Target, cytochrome c from Alphaproteobacteria: MRSVVTALFVMFAAPAYAQSQPPIKAPAIAQTCIACHGIRGISTSKDSPSLAGQPDIFTQYQLVFMRDGQRQPGVMAGIVKTLTDENIRELGAYYAALAPPPPFAKAEPVDAAKANAIMGPRRCANCHKDDFSGQGETGRLAGQRPDYLIKALKDFRSGARRGRGMGAMMEVSVTLQDEDIALIAHYLAAKP

Starting binder, a 64-residue minibinder: QKKESSMLRFLKWLLKELKEELKEAKADKDSDEKEIKKLERKIRGVKVDIKEEEEEEEEAEEKN

Co-folded model of the target and the binder:
Amino acid sequence: MRSVVTALFVMFAAPAYAQSQPPIKAPAIAQTCIACHGIRGISTSKDSPSLAGQPDIFTQYQLVFMRDGQRQPGVMAGIVKTLTDENIRELGAYYAALAPPPPFAKAEPVDAAKANAIMGPRRCANCHKDDFSGQGETGRLAGQRPDYLIKALKDFRSGARRGRGMGAMMEVSVTLQDEDIALIAHYLAAKP
Amino acid sequence: QKKESSMLRFLKWLLKELKEELKEAKADKDSDEKEIKKLERKIRGVKVDIKEEEEEEEEAEEKN
């Protein structure tokens, strides 16, 4: 007769921690950003983009464009007019060091082949990279809020959003229909 | 108040800051070679942007 002692330790496998962000000290100026862009740069506010993982230079140039009026600042108007050049550089460096957003959980499922048929001829990946992580002056699109992506594409298409180097975005967006914009916005929002 | 646009002024300031950061990174033997190459790429990009902005200002002045 064998006595069996059943001591089962459930070694719980920790869920994937890809969403965990390293402790990075936020510059003091970042406190003014948190209400709209999230404490770790992952936005839960309609039309306010996630800033986490955005390329350093991209963030800086966009803040200058809004401060200078080349990009219409909207609700950012009061913020950007008080930013110094040093604040802008600090913010660019800070958000670039944060872990990028996960795939946007509420993105509507879309046909990837249709999205790629719209994006391929426009060569979106040539500037935004194949994984849409962005680089240099070109922003990350993967995991971004789809409502923000829709607004941004419409702003480029209409000319409400400009700035040095942004003429390519107007050129590629001017022929997009509203349904094309929605489709690619949700496709990009779902990317890792 | 000067002819220089605020974007051009910002770009020149940023270039100075990036060059200082690169100098410090090269002097620090513990610096990651990948980080140095990133700084070098940023500096090259900003130099191109300064050149393009200066050309746009020269073209605008010629029209006056």
């Amino acid at each position: 007769m064998r006595s069996v002692v059943t001591a089962l330790f459930v070694m719980f496998a920790a869920p994937a921690y890809a969403q965990s962000q390293p402790p990075i000290k936020a510059p003091a100026i970042a406190q003014t950003c948190i209400a709209c862009h999230g404490i770790r740069g992952i936005s839960t506010s309609k039309d306010s983009p996630s800033l986490a993982g955005q390329p350093d230079i991209f963030t800086q140039y966009q803040l200058v464009f809004m401060r200078d009026g080349q990009r219409q600042p909207g609700v950012m108007a009061g913020i950007v007019k008080t930013l110094t050049d040093e604040n802008i550089r600090e913010l660019g460096a800070y958000y670039a060091a944060l872990a990028p957003p996960p795939p946007f959980a509420k993105a509507e499922p879309v046909d990837a082949a249709k999205a790629n048929a719209i994006m391929g001829p426009r060569r979106c990946a040539n500037c935004h990279k194949d994984d849409f992580s962005g680089q240099g002056e070109t922003g990350r699109l993967a995991g971004q809020r789809p409502d923000y992506l829709i607004k941004a594409l419409k702003d480029f298409r209409s000319g409400a959003r400009r700035g040095r180097g942004m003429g390519a975005m107007m050129e590629v967006s001017v022929t997009l229909q509203d349904e094309d914009i929605a489709l690619i916005a949700h496709y990009l929002a779902a990317k890792p | 108040q000067k002819k220089e646009s605020s974007m051009l002024r910002f770009l020149k300031w940023l270039l100075k800051e990036l060059k200082e950061e690169l100098k410090e990174a090269k002097a620090d033997k513990d610096s990651d070679e990948k980080e140095i190459k990133k700084l070098e790429r940023k500096i090259r990009g900003v130099k191109v942007d300064i050149k393009e902005e200066e050309e746009e200002e020269e073209e605008a002045e010629e029209k006056n």

The site comprised a helical surface of the target, including D56, Y61, V64, F65, D85 and R89, and loop residues such as E137 and R164. The binder's first helix lay across the hydrophobic middle, while its second brought charged side chains to target D56 and R164. Nothing was measured: all structures were predictions, and binding outcomes were inferred from them.

Trial 1 was F10M+E21K. Binder F10 had rested against target Q60, Y61, V64, D85 and I88, and E21 had formed a salt bridge with target R89. Predicted binding was much weaker, and the binder could not be placed reliably. Losing the ring or putting a positive charge near R89 could each have been responsible.

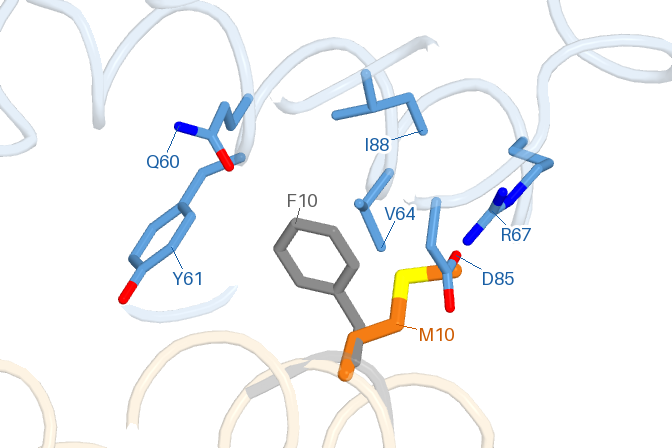
F10M overlaid on the baseline pose near target Y61, V64 and I88, with the old side chain gray, the new one orange and target residues blue. Throughout, dashed lines are the polar contacts of just the one model drawn; the text follows the consensus of the predictions, so the two can differ.

Trial 2, E17N, changed a glutamate that lay against target R89. It was predicted to weaken binding sharply and left the pose uncertain. Asparagine is short, polar and a poor helix former, so it may have supported both the contact and the helix less well.

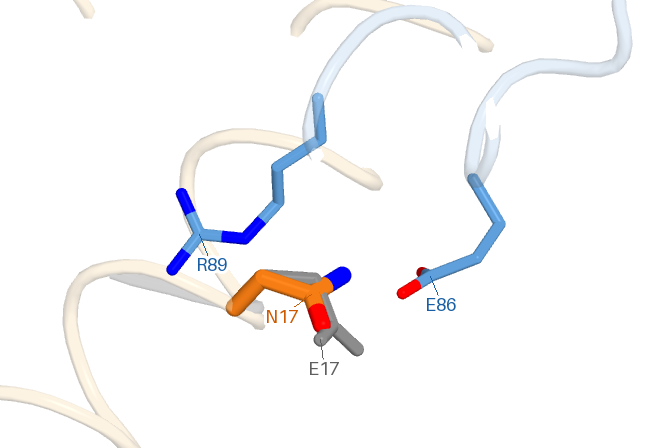
E17N overlaid on the baseline pose, with target E86 and R89.

Trial 3, E21R+K42E, reversed two binder charges that had paired with target R89 and D56, respectively. Predicted binding was greatly reduced, with no dependable pose. Both salt bridges had probably become repulsions.

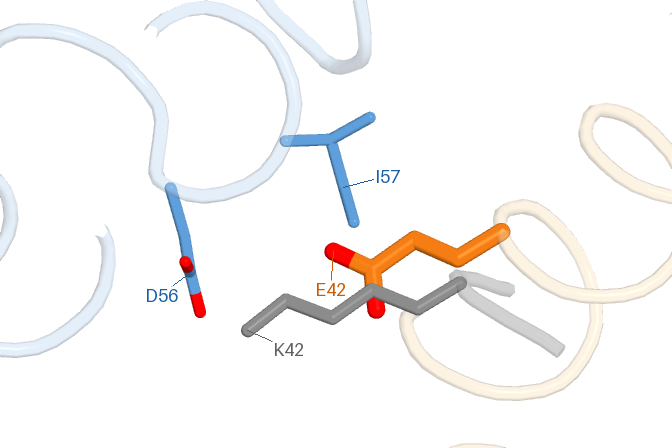
K42E beside target D56 and I57.

Trial 4, K42H+E53V, replaced the salt-bridge partners of target D56 and R164. The pair was predicted to diminish binding. The binder's placement was unclear, but neither a mostly neutral histidine nor a valine would be expected to preserve those bridges.

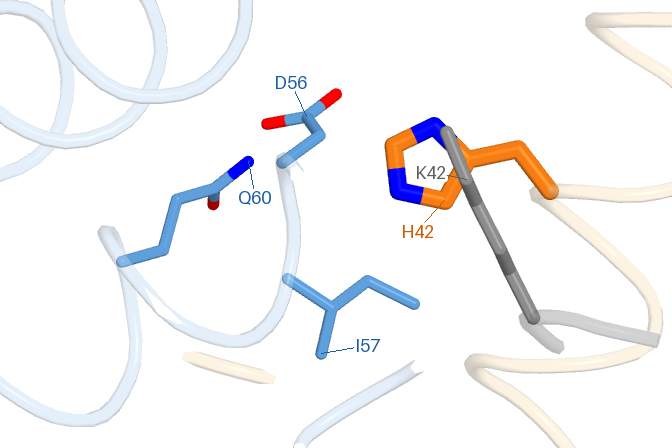
K42H with target D56, I57 and Q60.

In trial 5, F10L+E53Q, the edits removed the ring beside target V64 and I88 and the charge facing target R164. Predicted binding was weaker, and no trustworthy pose emerged. A smaller hydrophobic surface, a lost ion pair or both may account for this.

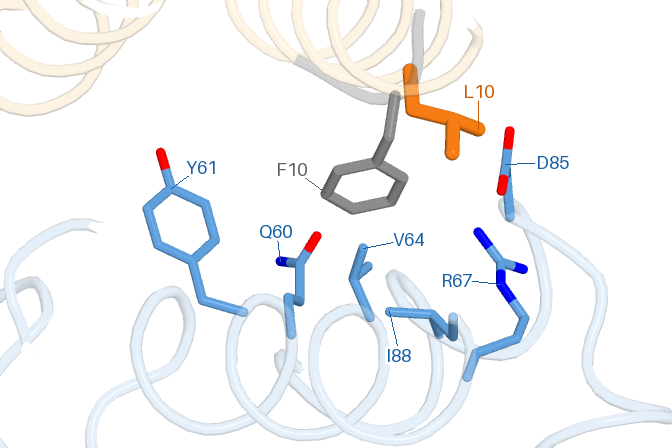
F10L overlaid on the baseline pose among target Q60, Y61, V64 and I88.

Trial 6 was R41W+V46T. Binder R41 had no consistent partner, and V46 only grazed target Y61. The edits were predicted to weaken binding, and the pose was unresolved. Such sparse starting contacts did not explain the loss.

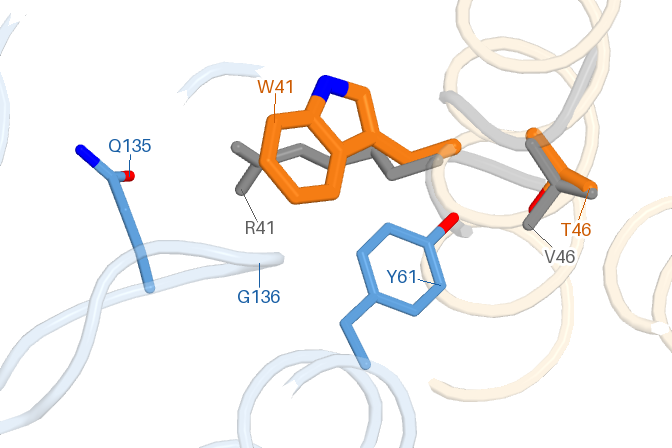
R41W+V46T with target Y61, Q135 and G136.

Trial 7, S6N+E17Y, altered a serine hydrogen-bonded to target D68 and the glutamate against target R89. Predicted binding was far weaker, without a reliable placement. Asparagine may have disturbed the hydrogen bond, or tyrosine may have been too bulky beside R89.

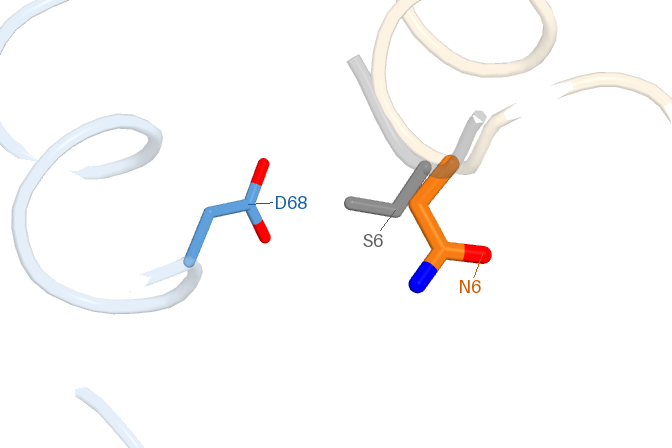
S6N overlaid on the baseline pose near target D68.

Trial 8, W13K, replaced a tryptophan lying across target D85, E86 and R89. Predicted binding was improved, and this variant became the baseline. K13 sat near the like-charged R89, and binder R9 lost its salt bridge to D85, so the contacts did not explain the gain. Lysine may simply have suited this charged patch better than a large ring.

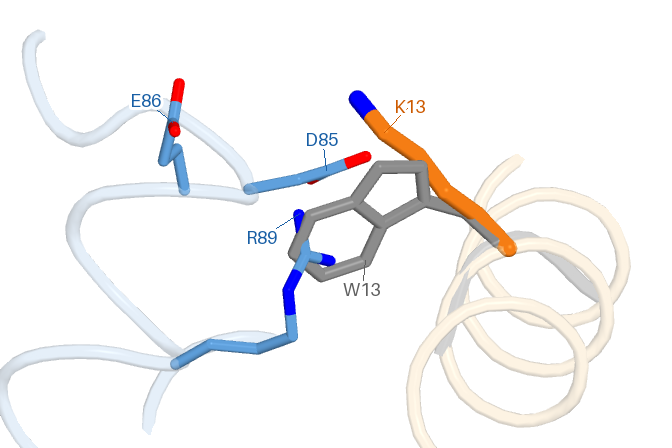
W13K beside target D85, E86 and R89.

Trial 9, F10W, enlarged the ring that touched target Q60, Y61, V64, D85 and I88. It was predicted to diminish binding severely. W10 kept the first three contacts but lost D85 and I88, while binder E56 reached target G165. The larger ring probably could not settle where phenylalanine had.

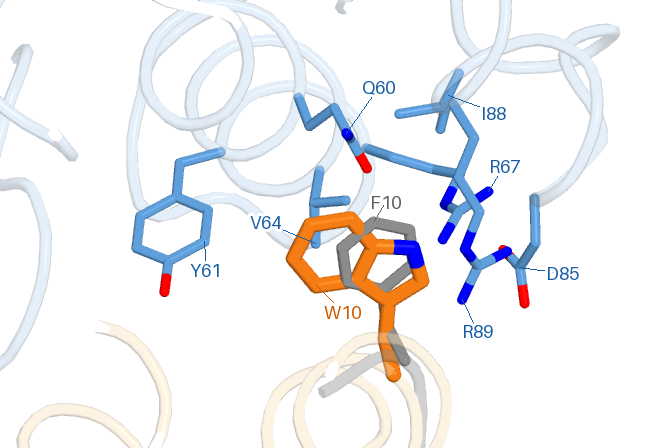
F10W with target Q60, Y61, V64, D85 and I88.

Trial 10 was M7F+L11I. In the baseline, M7 touched target Y61, V64 and F65, and L11 touched Y61. The pair was predicted to strengthen binding and was carried forward. F7 kept methionine's contacts and added target R164, and I11 stayed against Y61, although binder F10 lost touch with that tyrosine. A rigid ring plausibly suited this aromatic patch, but neither edit was tested alone.

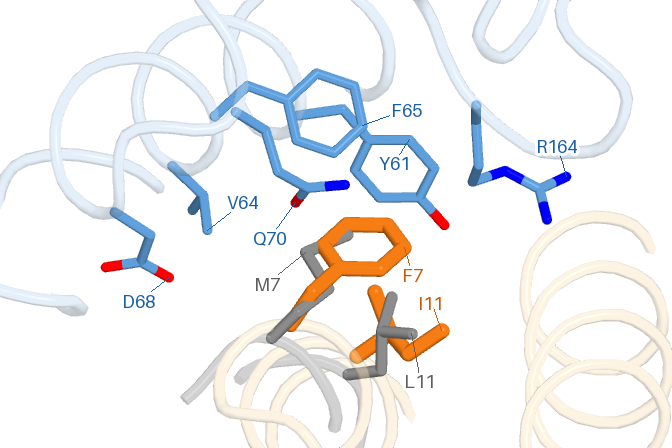
M7F+L11I with target Y61, V64, F65 and R164.

Trial 11, I11K, changed the isoleucine against target Y61. Predicted binding was much reduced. K11 still touched Y61, but binder D49 no longer nestled against target R164, and there were new contacts from binder F10 to Y61 and V46 to target I57. The likely cost was placing a charge in a hydrophobic part of the interface.

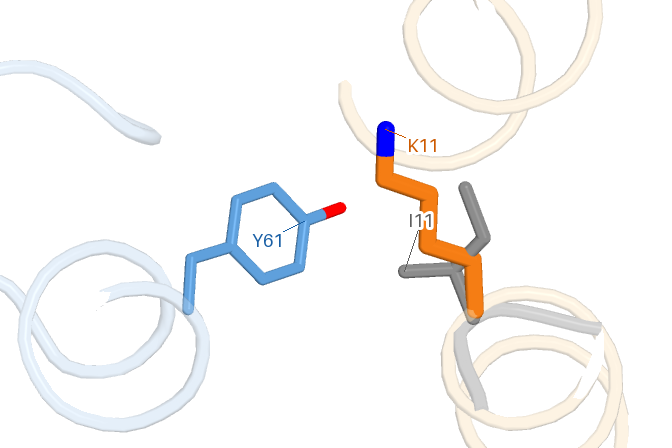
I11K next to target Y61.

Trial 12 was F7K+K13L. F7 had contacted target Y61, V64, F65 and R164, while K13, though near target R89, now formed a salt bridge with target D85. Predicted binding was far weaker, and the pose became uncertain. Lysine probably fitted the aromatic patch poorly, and leucine could not pair with D85.

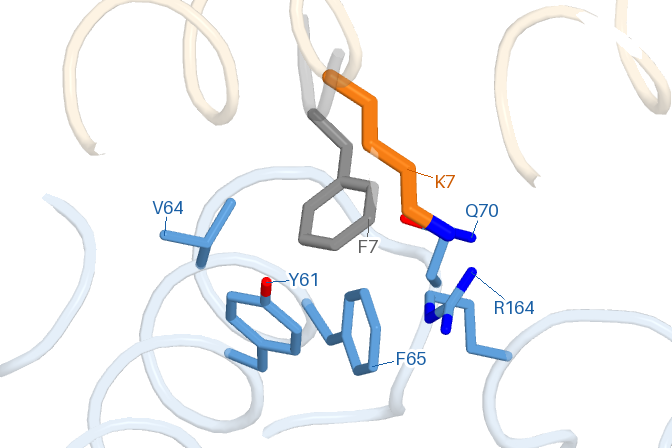
F7K overlaid on the baseline pose near target Y61, V64, F65 and R164.

Trial 13 was D49H+E56I. Binder D49 had hydrogen-bonded to target Y61 and formed a salt bridge with target R164, but lay near the like-charged target E137. Binder E56 touched target G165. The edits were predicted to boost binding and entered the baseline. H49 hydrogen-bonded to both Y61 and E137 and stayed against R164, while I56 covered target G165 and M166. Binder E53 also gained a hydrogen bond to the G165 backbone. Relief of the repulsion with E137 and added hydrophobic contact may both have helped.

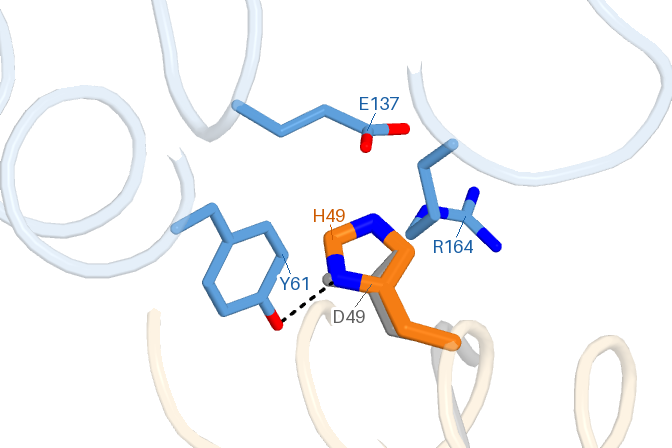
D49H among target Y61, E137 and R164.

Trial 14, F7Y+F10Y, added a hydroxyl to each ring. F7 had touched target Y61, V64, F65 and R164, and F10 had touched target Q60, V64, D85 and I88. Predicted binding was greatly reduced. Y7 made a backbone hydrogen bond with target D68, and Y10 a hydrogen bond with Q60, but both Y7 and binder E53 lost contact with R164. The new bonds apparently did not repay the disturbed fit.

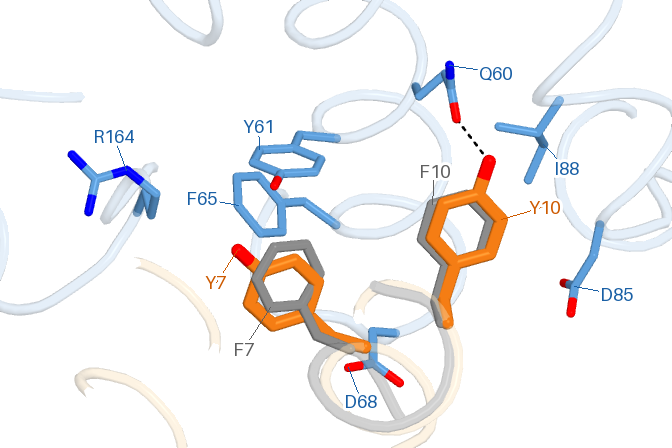
F7Y+F10Y with target Q60, Y61, F65, D68 and R164.

Trial 15, E20K, reversed the charge of a binder residue with no lasting target contact. Predicted binding was essentially unchanged, and the baseline stood. K20 found no partner either. Binder E17 and E21 lost their salt bridges to target R89, suggesting that these contributed little.

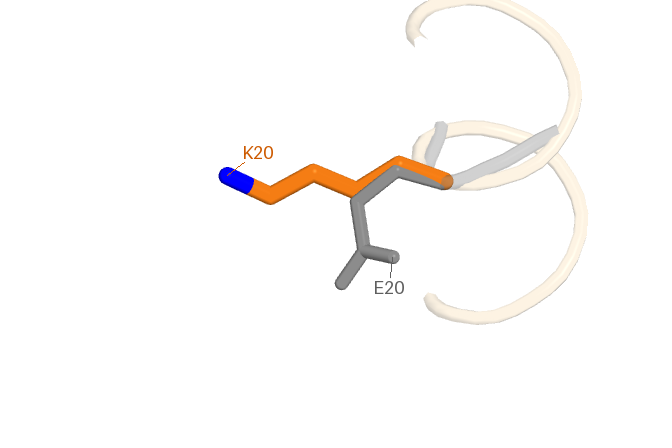
E20K, with no target residue close enough to be drawn.

Trial 16 was E17V+E55A. E17 had leaned on target R89 and formed a salt bridge with it, whereas E55 had no regular partner. Predicted binding stayed about the same, and the edits were not kept. V17 still touched R89, A55 remained clear of the target, and binder E21 lost its bridge to R89. Together with the asparagine and tyrosine variants, this suggested that fit mattered more than charge at position 17.

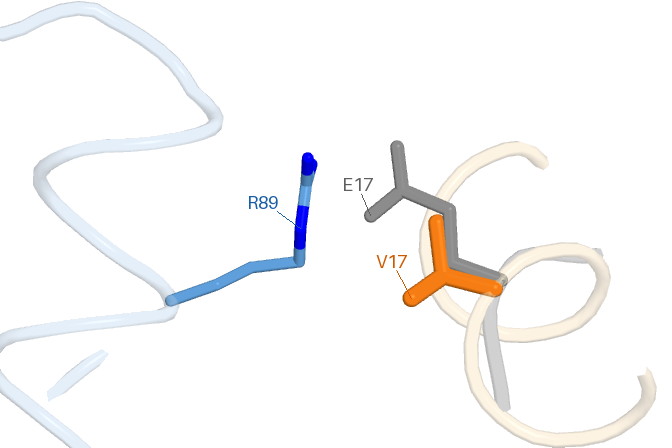
E17V beside target R89.

The best design came from trial 13 and carried M7F, L11I, W13K, D49H and E56I. Its predicted binding was much stronger than that of the starting binder, and its interface was modelled with confidence.

Final binder: QKKESSFLRFIKKLLKELKEELKEAKADKDSDEKEIKKLERKIRGVKVHIKEEEEIEEEAEEKN

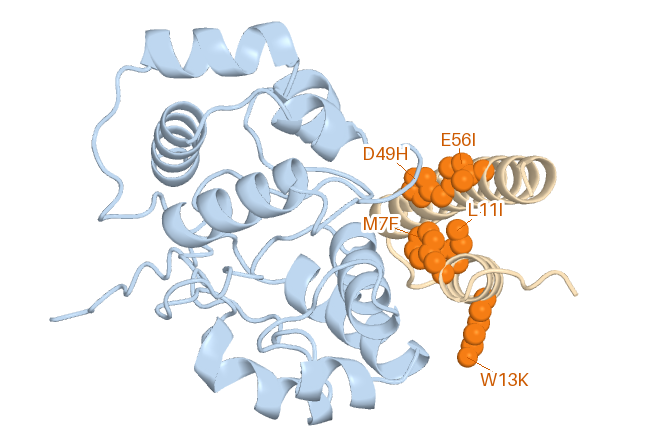
The final complex, with the target pale blue, the binder pale orange and the side chains that differ from the start as orange spheres.

The predictions favored a hydrophobic center on the binder's first helix: phenylalanine at 7 against target Y61, V64 and F65, phenylalanine at 10 against target V64 and I88, and an aliphatic residue such as isoleucine at 11 against Y61. On the second helix, they favored the combination of histidine at 49, hydrogen-bonding to target Y61 and E137, and isoleucine at 56, covering target G165 and M166.

Around this center, the preferred design matched the target's polar groups, with binder S6 at D68, K13 at D85, K42 at D56, and E52 and E53 at R164. Near target R89, binder position 17 accepted glutamate or valine, and the salt bridges appeared dispensable.

The predictions argued against tryptophan at 10 or 13, lysine at 11 and asparagine at 17. On the evidence of paired edits only, they also disfavored lysine at 7, tyrosines at 7 and 10, aliphatic replacements for F10, positive charge at 21, and giving up the charges at 42 and 53.